The target is a C2 domain of mouse synaptotagmin-like protein 1. The binding site runs along the edge of a beta sheet, where an exposed strand offers backbone hydrogen bonds, and takes in neighbouring strands and a long loop near the end of the chain.

Target sequence: SRGLLSLSLKYVPAGSEGGGQPQSGELHFWVKEAQSLVPLRPGSLDTYIQCSVLPDDSRASRQRTRVVRRSLSPVFNHTMVYDGFGPADLRQACAELSLWDHGALASRQLGGTRLSLGTGSSYGLQVPWM

The starting design is an 85-residue minibinder: DKYKEIYEVAKNSKYEVLKENAKAIKDFFKKPDSKEIVKLSIKILKAINKDEDEKKALDLSKEAAEKLIEEYPGEAVEFFLFVHI

Structure prediction before any mutation:
Amino acid sequence: SRGLLSLSLKYVPAGSEGGGQPQSGELHFWVKEAQSLVPLRPGSLDTYIQCSVLPDDSRASRQRTRVVRRSLSPVFNHTMVYDGFGPADLRQACAELSLWDHGALASRQLGGTRLSLGTGSSYGLQVPWM
Amino acid sequence: DKYKEIYEVAKNSKYEVLKENAKAIKDFFKKPDSKEIVKLSIKILKAINKDEDEKKALDLSKEAAEKLIEEYPGEAVEFFLFVHI
Repeated sequence: SRGLLSLSLKYVPAGSEGGGQPQSGELHFWVKEAQSLVPLRPGSLDTYIQCSVLPDDSRASRQRTRVVRRSLSPVFNHTMVYDGFGPADLRQACAELSLWDHGALASRQLGGTRLSLGTGSSYGLQVPWM
Repeated sequence: DKYKEIYEVAKNSKYEVLKENAKAIKDFFKKPDSKEIVKLSIKILKAINKDEDEKKALDLSKEAAEKLIEEYPGEAVEFFLFVHI
């Protein structure tokens, strides 16, 4: 564990909005902030959070926050929205969240976690990032 | 008062993000007006505060989210998560 991430998960069921549009359900990830980040070596970090929701592992669904520079307690305040989720899909869904240190030539993953939203088999394997 | 316990567990956390948001966390878990959700919230916060229980905190958060979605079908449900990363 590299620190504690604060976020909000919101599920908006299809047809729950007042507009009457027959939309698929949506997952909203409000990635607010992280605190107490631990760098691999002394110094500060330029970090961002990346999120992917499985079973869609095409990388096209991958979203990320902006880079927050020189902070061990970054505030991202970024909302990621994924659609196509009915209640049954949520039982199988898994979100992979990862923390990256951004570099000019390459970014380096510092940590990650996996959030499963159900009791059935998820598409993801148990991830050793925790 | 179980709602007060939610506040106290968050306020006494080693994590500043929990301490700074202790009132908001209490108010969030008070909204469902469910004893089961309140009990889960206390377990979640205690597991977060004990780093060795990171998987437990995630599993309990998942259970709480499922219950909220099932109890309020057809309504948007929002749940704050505090995740070791």

The binder is mostly helical, but its tail, from Val77 to Ile85, pairs with the target's strand from Arg2 to Tyr11 and extends the sheet. Each variant is made from the best design so far, called the parent. All structures and effects on binding described here are computed predictions, not measurements.

The first variant combines A76M, H84L and I85W, and is predicted to be deleterious. It has no reliable placement on the target. In the parent, binder Ile85 fits among target Leu5, Leu97, Leu99 and Gly112, a space that may be too small for tryptophan, though the other edits could share the blame.

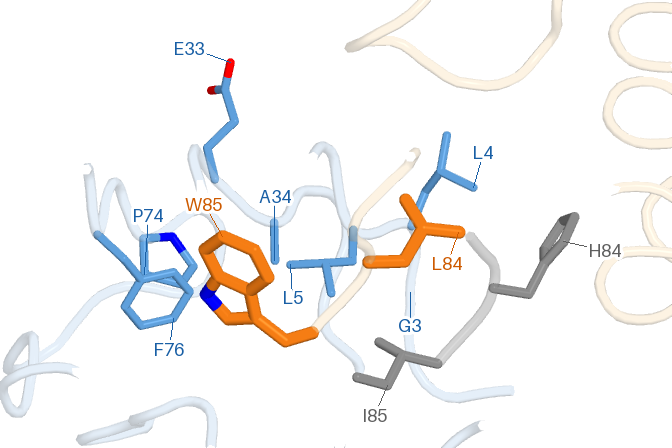
I85W and H84L, overlaid on the parent's pose, with old side chains in gray, new ones in orange and target residues including Gly3, Leu4 and Leu5 in blue. Throughout, dashed lines are the polar contacts of just the one model drawn; a bond that most other predictions lack is treated as absent in the text.

A24E, L60A and H84Y together are predicted to be beneficial. Binder Ala24 had no lasting contact, whereas Glu24 hydrogen bonds to target Ser6 and forms a salt bridge with Lys32, despite the nearby negative charge of Glu33. Binder Tyr84 keeps the histidine's contact with target Leu4 and trades Ser1 for Val127. Binder position 60 stays off the interface, so the other edits are the likelier contributors. This variant becomes the parent.

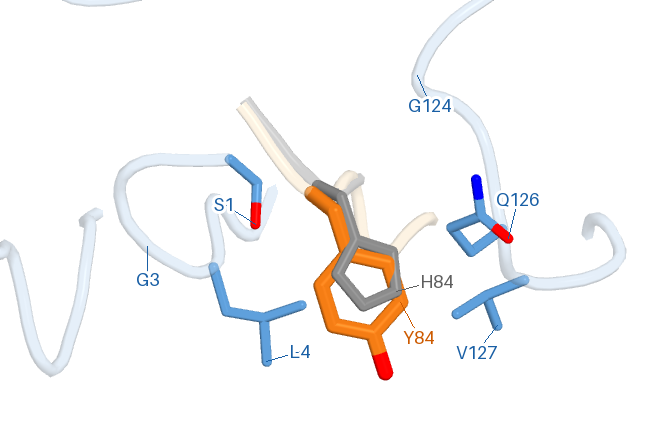
H84Y beside target Ser1, Leu4 and Val127.

Next come K31Q and V77R, predicted to be strongly deleterious. No dependable complex emerges. Binder Lys31 only grazed target Trp30, while Val77 paired its backbone with target Tyr11. A long, charged arginine may unsettle that end of the strand pairing.

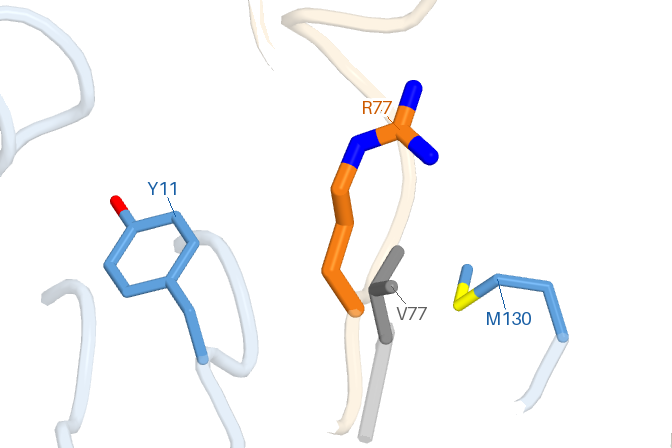
V77R with target Tyr11 and Met130.

For E70D with L81M, the predicted effect is deleterious. Binder Asp70 preserves the salt bridge to target Arg91. Binder Met81 keeps the backbone bond to target Leu7 and exchanges a contact with Ser8 for Leu9 and Leu115. Elsewhere, however, binder Lys62 loses target Ser122 and Trp129, so these conservative edits may carry an indirect cost.

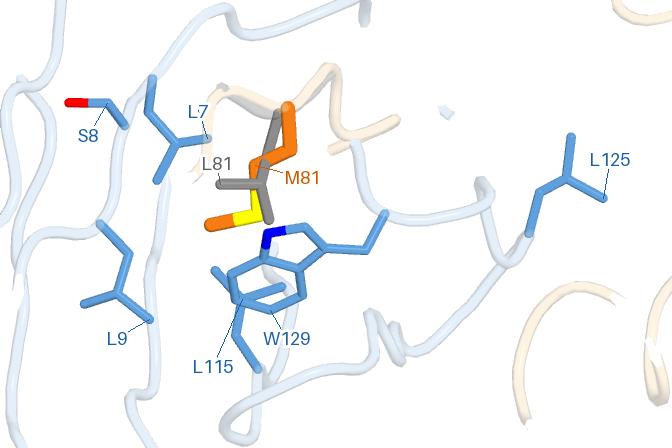
L81M among target Leu7, Leu9, Leu115 and Trp129.

The variant carrying L58E and F79Y is also predicted to be deleterious. Binder Leu58 rested against target Pro128, but the glutamate only brushes Arg114. Binder Tyr79 keeps its backbone bond to target Leu9 and now leans on that residue, giving up Trp129 and Met130 as the binder shifts. Both edits add polarity at hydrophobic contacts, a plausible reason for the loss.

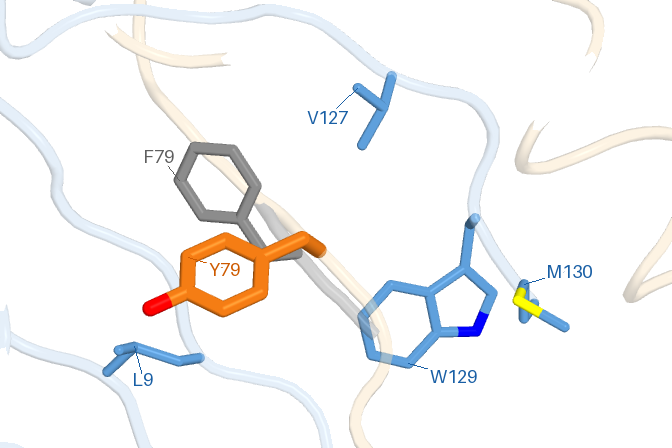
F79Y near target Leu9, Trp129 and Met130.

Pairing K62A with the reversion Y84H is predicted to be deleterious. Binder Lys62 hydrogen bonded to target Ser122 and the backbone of Ser116, which an alanine side chain cannot do. Binder His84 returns to target Ser1 and loses Val127, and the binder moves. Either edit could account for the result.

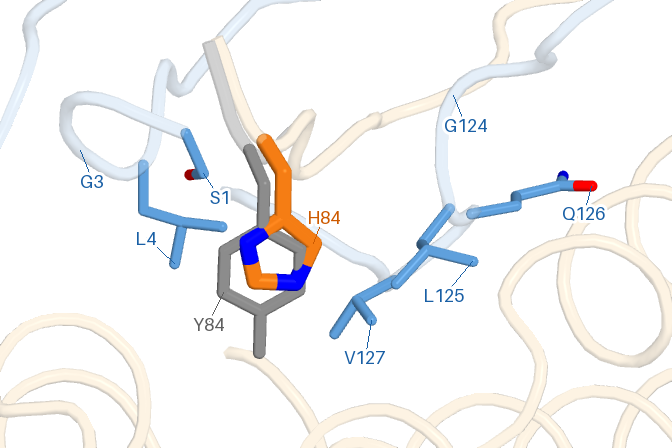
Y84H alongside target Ser1, Leu4 and Val127.

S34N, E66A and P73A are predicted to be beneficial as a set. Binder Glu66 gives up a salt bridge with target Arg91, and the alanine sits against Leu117 instead. Binder Ala73 gains a contact with target Tyr11, while binder position 34 remains uninvolved. The binder settles into a new position, with its Lys62 hydrogen bonding to target Thr113 and the backbone of Arg114. Small nonpolar side chains may allow a fit worth more than the lost salt bridge. All three edits carry forward.

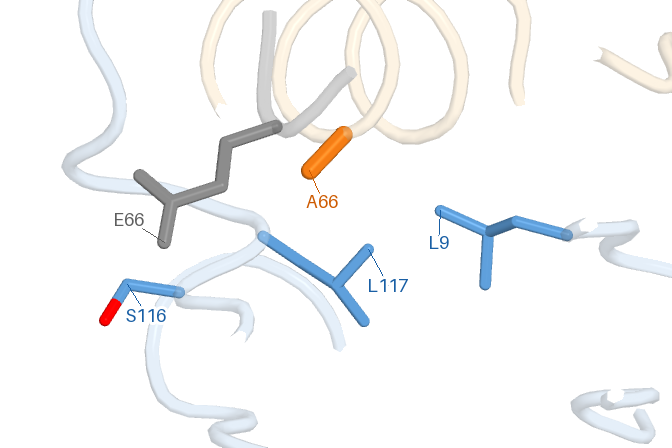
E66A near target Leu9, Ser116 and Leu117, with the old binder overlaid on the new pose.

With E70A and V77L, the prediction is again beneficial. Both old side chains made only glancing contacts. Now binder Ala70 lies against target Leu117, and the longer Leu77 reaches target Trp129. Binder Glu36 also meets that tryptophan, and binder Ala64 meets target Tyr123. Better nonpolar coverage of the target's long loop probably explains the gain, and this variant becomes the parent.

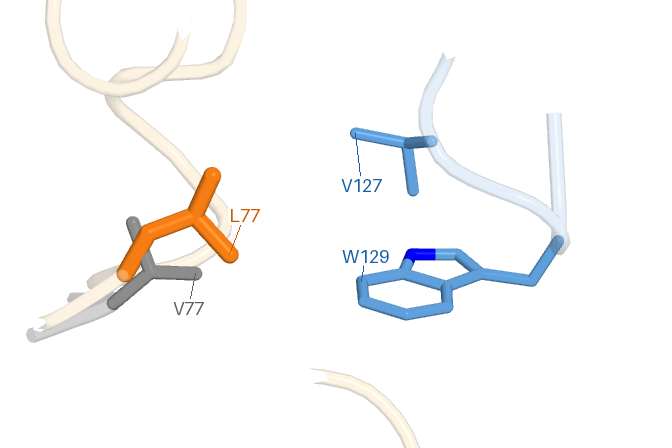
V77L next to target Val127 and Trp129.

K43I, K67Y and F79Y make a variant predicted to be strongly deleterious. Binder Ile43 still touches target Leu125, and binder Tyr79 retains its backbone bond. The clearest change is at binder position 67: lysine lay along target Gly120, Ser121 and Ser122, but tyrosine hardly engages them. A rigid ring may follow this loop less well than a flexible chain.

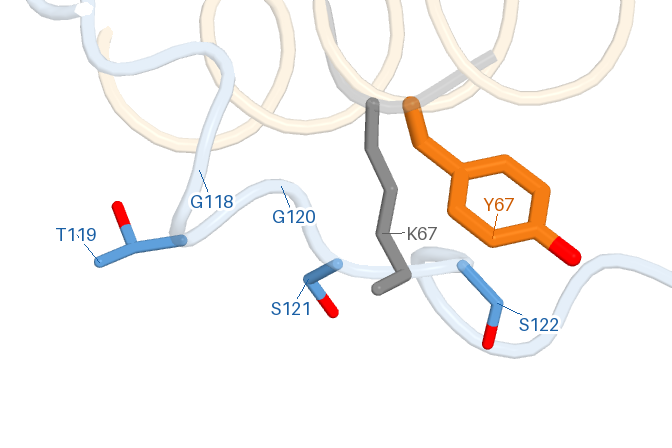
K67Y by the target loop from Gly118 to Ser122.

The combination of E63D, A76P and E78Y is predicted to be strongly deleterious. The shorter binder Asp63 loses target Gly120. Binder Tyr78 stays against target Lys10, but lacks the glutamate's complementary charge and its hydrogen bond to target Ser8. Binder Pro76 makes firmer contact with target Pro13, apparently too little to compensate.

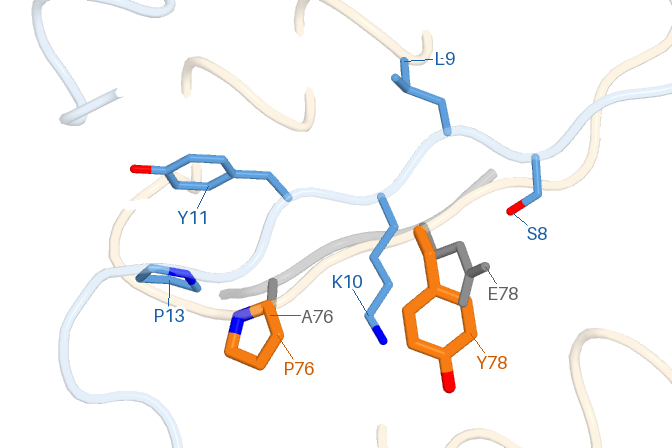
E78Y and A76P with target Ser8, Lys10, Tyr11 and Pro13.

A strongly deleterious effect is predicted for K43E with F79L.

Binder position 43 loses target Leu125 when its charge is reversed, while binder Leu79 keeps the backbone bond to target Leu9. Contacts with target Tyr123 and Trp129 also drop away, suggesting that the helices sit less well against the long loop.

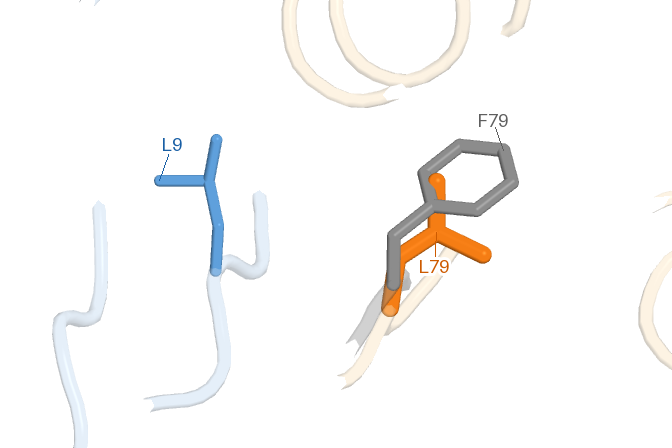
F79L beside target Leu9.

V83F and Y84H are predicted to be strongly deleterious, and the binder finds no well-defined position. In the parent, its Val83 pairs with the backbone of target Leu5 and tucks against Leu5 and Leu7. Phenylalanine may crowd that spot, although Y84H has already appeared in a losing variant.

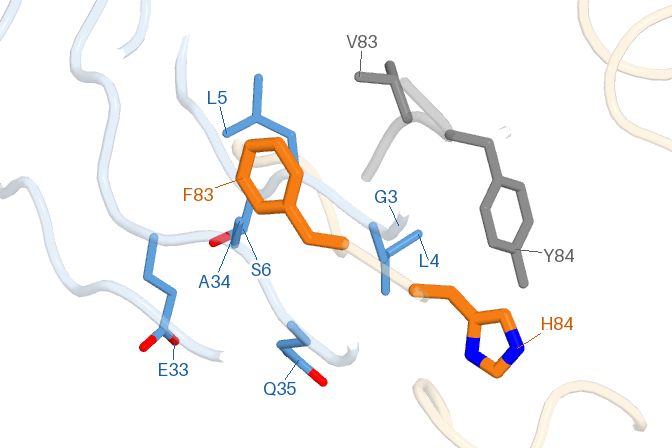
V83F and Y84H, overlaid on the parent's pose, near target Leu4, Leu5 and Ser6.

For A70R, F79L and L81K, the prediction is strongly deleterious, with no trustworthy arrangement of the two chains. Binder Ala70 and Leu81 covered target Leu117 and Leu7, respectively. Putting long, positively charged side chains against those leucines is likely to be costly, because a buried charge gives up its surrounding water.

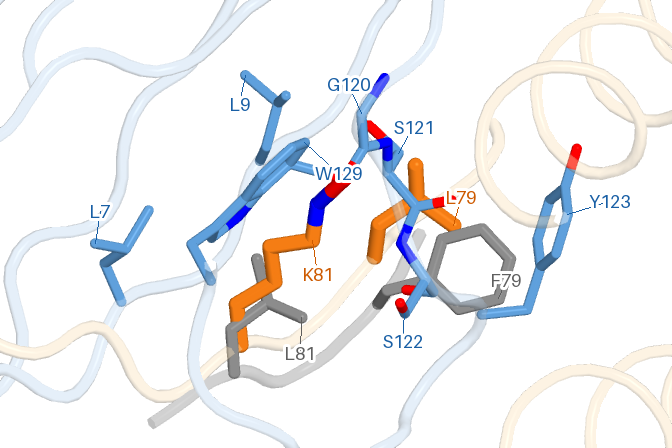
L81K and F79L with target Leu7, Leu9, Tyr123 and Trp129.

K67H, L81V and I85Y are predicted to be strongly deleterious. The complex is too uncertain to read new contacts from. The edits remove the binder lysine lying along the target loop, shorten the side chain on target Leu7 and put a large ring where binder Ile85 met target Leu5 and Leu99. That echoes I85W, though neither variant isolates the position.

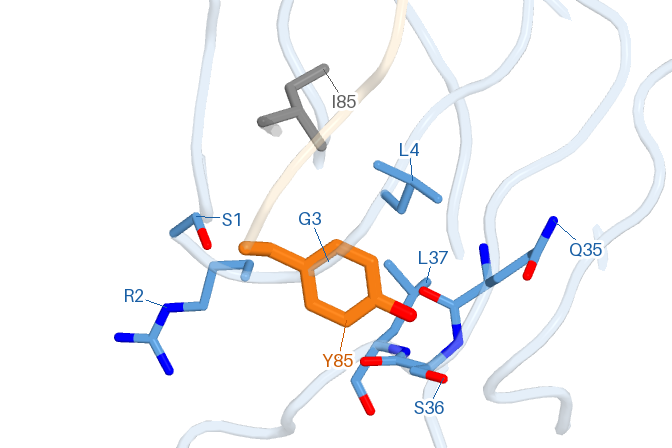
I85Y, overlaid on the parent's pose, near target Arg2, Gly3 and Leu4.

Introducing E75V, E78S and F79L is predicted to be strongly deleterious. Binder Glu75 touched and hydrogen bonded to target Trp129, whereas valine merely skims Tyr11 and Pro13. Binder Ser78 keeps target Lys10 but loses the hydrogen bond to Ser8. The backbone bond at binder position 79 survives, so the lost polar contacts are plausible causes, though a cost from F79L cannot be excluded.

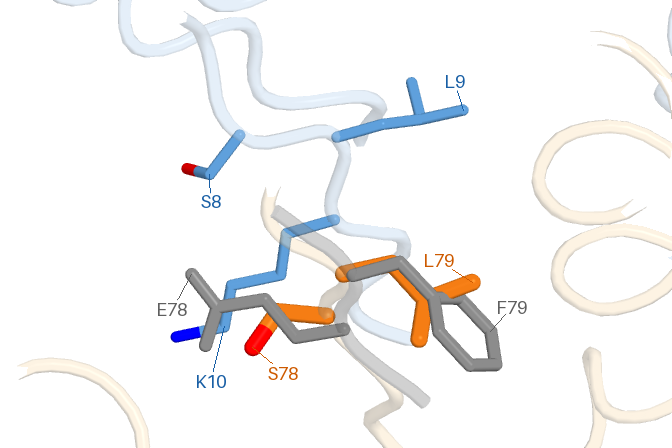
E78S and F79L along target Ser8, Leu9 and Lys10.

The A47Y and V83S variant is predicted to be strongly deleterious. Binder Ala47 sat against target Tyr123, and the tyrosine replacing it finds no stable partner. Binder Ser83 loses both the backbone bond to target Leu5 and the packing against Leu5 and Leu7, and the binder shifts. Serine is polar and favors strands less than valine does, which may loosen the pairing.

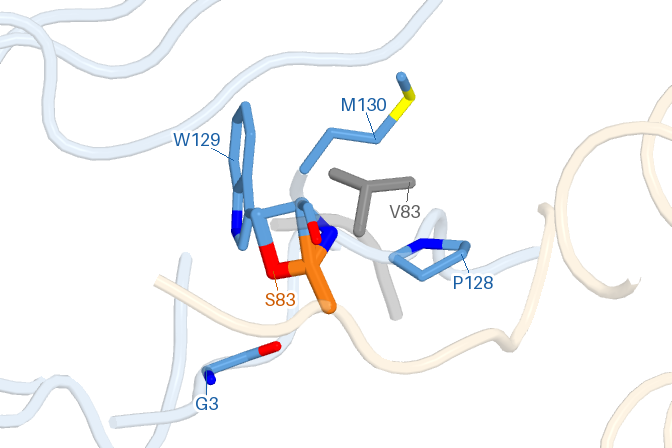
V83S with target Gly3, Pro128, Trp129 and Met130, the old binder overlaid on the new pose.

Together, A66L, L68A and F79H are predicted to be strongly deleterious, leaving no convincing bound structure. Leucine may be too large where binder Ala66 met target Leu117, and alanine too small to replace binder Leu68 against target Ser122 and Leu125. Histidine also makes the binder's pairing strand more polar.

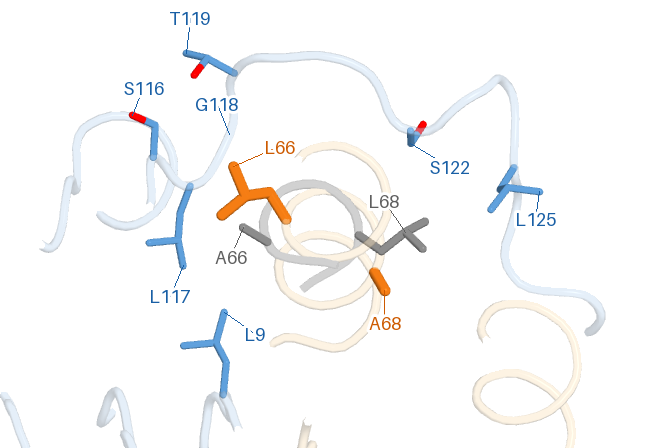
A66L and L68A, overlaid on the parent's pose, near target Leu117, Ser122 and Leu125.

V38L with N49E is predicted to be beneficial. Both positions lie in the binder's third helix, and neither has a persistent target contact before or after. Elsewhere, binder Leu77 gains a backbone hydrogen bond with target Tyr11. Leucine and glutamate favor helices more than valine and asparagine do, so they may steady the fold, but contacts at the edited sites do not explain the gain. Both edits are kept.

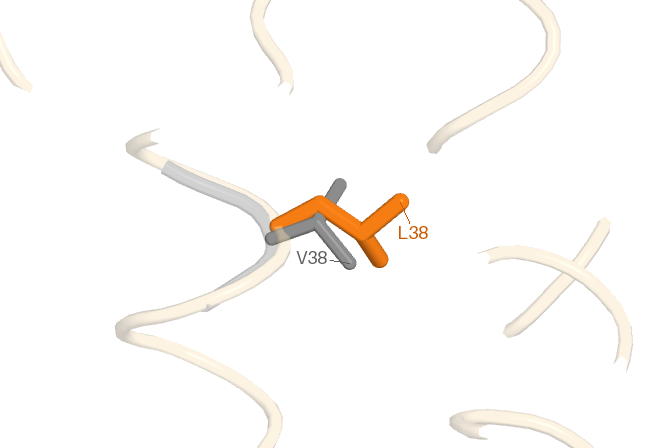
V38L on the binder, with no target residue close enough to draw.

L68H and F80V give a variant predicted to be strongly deleterious, and its placement is unresolved. Binder Phe80 spanned target Ser6, Leu7, Trp30 and Lys32, a surface valine is probably too small to cover. Histidine, meanwhile, puts a polar ring where binder Leu68 met target Ser122 and Leu125. The parent stands.

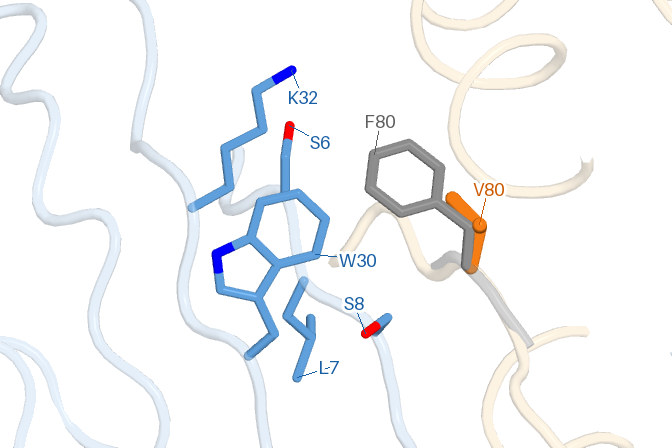
F80V facing target Ser6, Leu7, Trp30 and Lys32.

The best design therefore carries A24E, S34N, V38L, N49E, L60A, E66A, E70A, P73A, V77L and H84Y. Together these edits are predicted to be strongly beneficial relative to the start, and the interface is modelled with confidence.

Final sequence: DKYKEIYEVAKNSKYEVLKENAKEIKDFFKKPDNKEILKLSIKILKAIEKDEDEKKALDASKEAAAKLIAEYAGEALEFFLFVYI

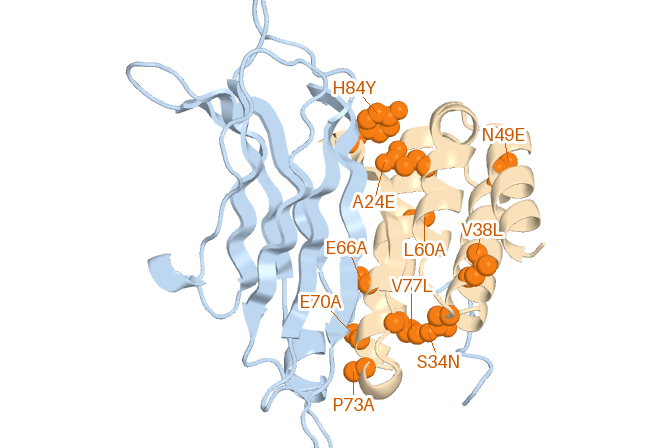
The final complex, with the target in pale blue, the binder in pale orange and side chains that differ from the start as orange spheres.

For this target, the predictions favor a binder that extends the sheet, with backbone hydrogen bonds from its residues 77, 79, 81, 83 and 85. The preferred side chains there are hydrophobic: leucine at 77 against target Trp129, phenylalanine at 79, leucine at 81 and valine at 83 against target Leu7, and isoleucine at 85 between target Leu5 and Leu99. Between them, binder Glu78 hydrogen bonds to target Ser8, and the aromatic Phe80, Phe82 and Tyr84 cover the target surface around Leu4, Ser6 and Trp30.

Around that strand, the predictions favor an acid at binder position 24 for target Lys32, a lysine at 62 for target Thr113 and Arg114, and alanines at 66 and 70 against target Leu117. Binder Lys43, Ala47, Lys67, Leu68 and Glu75 hold the target's long loop from Ser122 to Trp129.

Because edits always came in groups, each single-position preference is an inference. Still, the predictions disfavor variants with large rings at binder positions 83 or 85, positive charges at 70, 77 or 81, serine at 83, or replacements of Glu78, Phe79 or Phe80. They favor keeping the strand closely fitted and bringing small nonpolar side chains up against the loop beside it.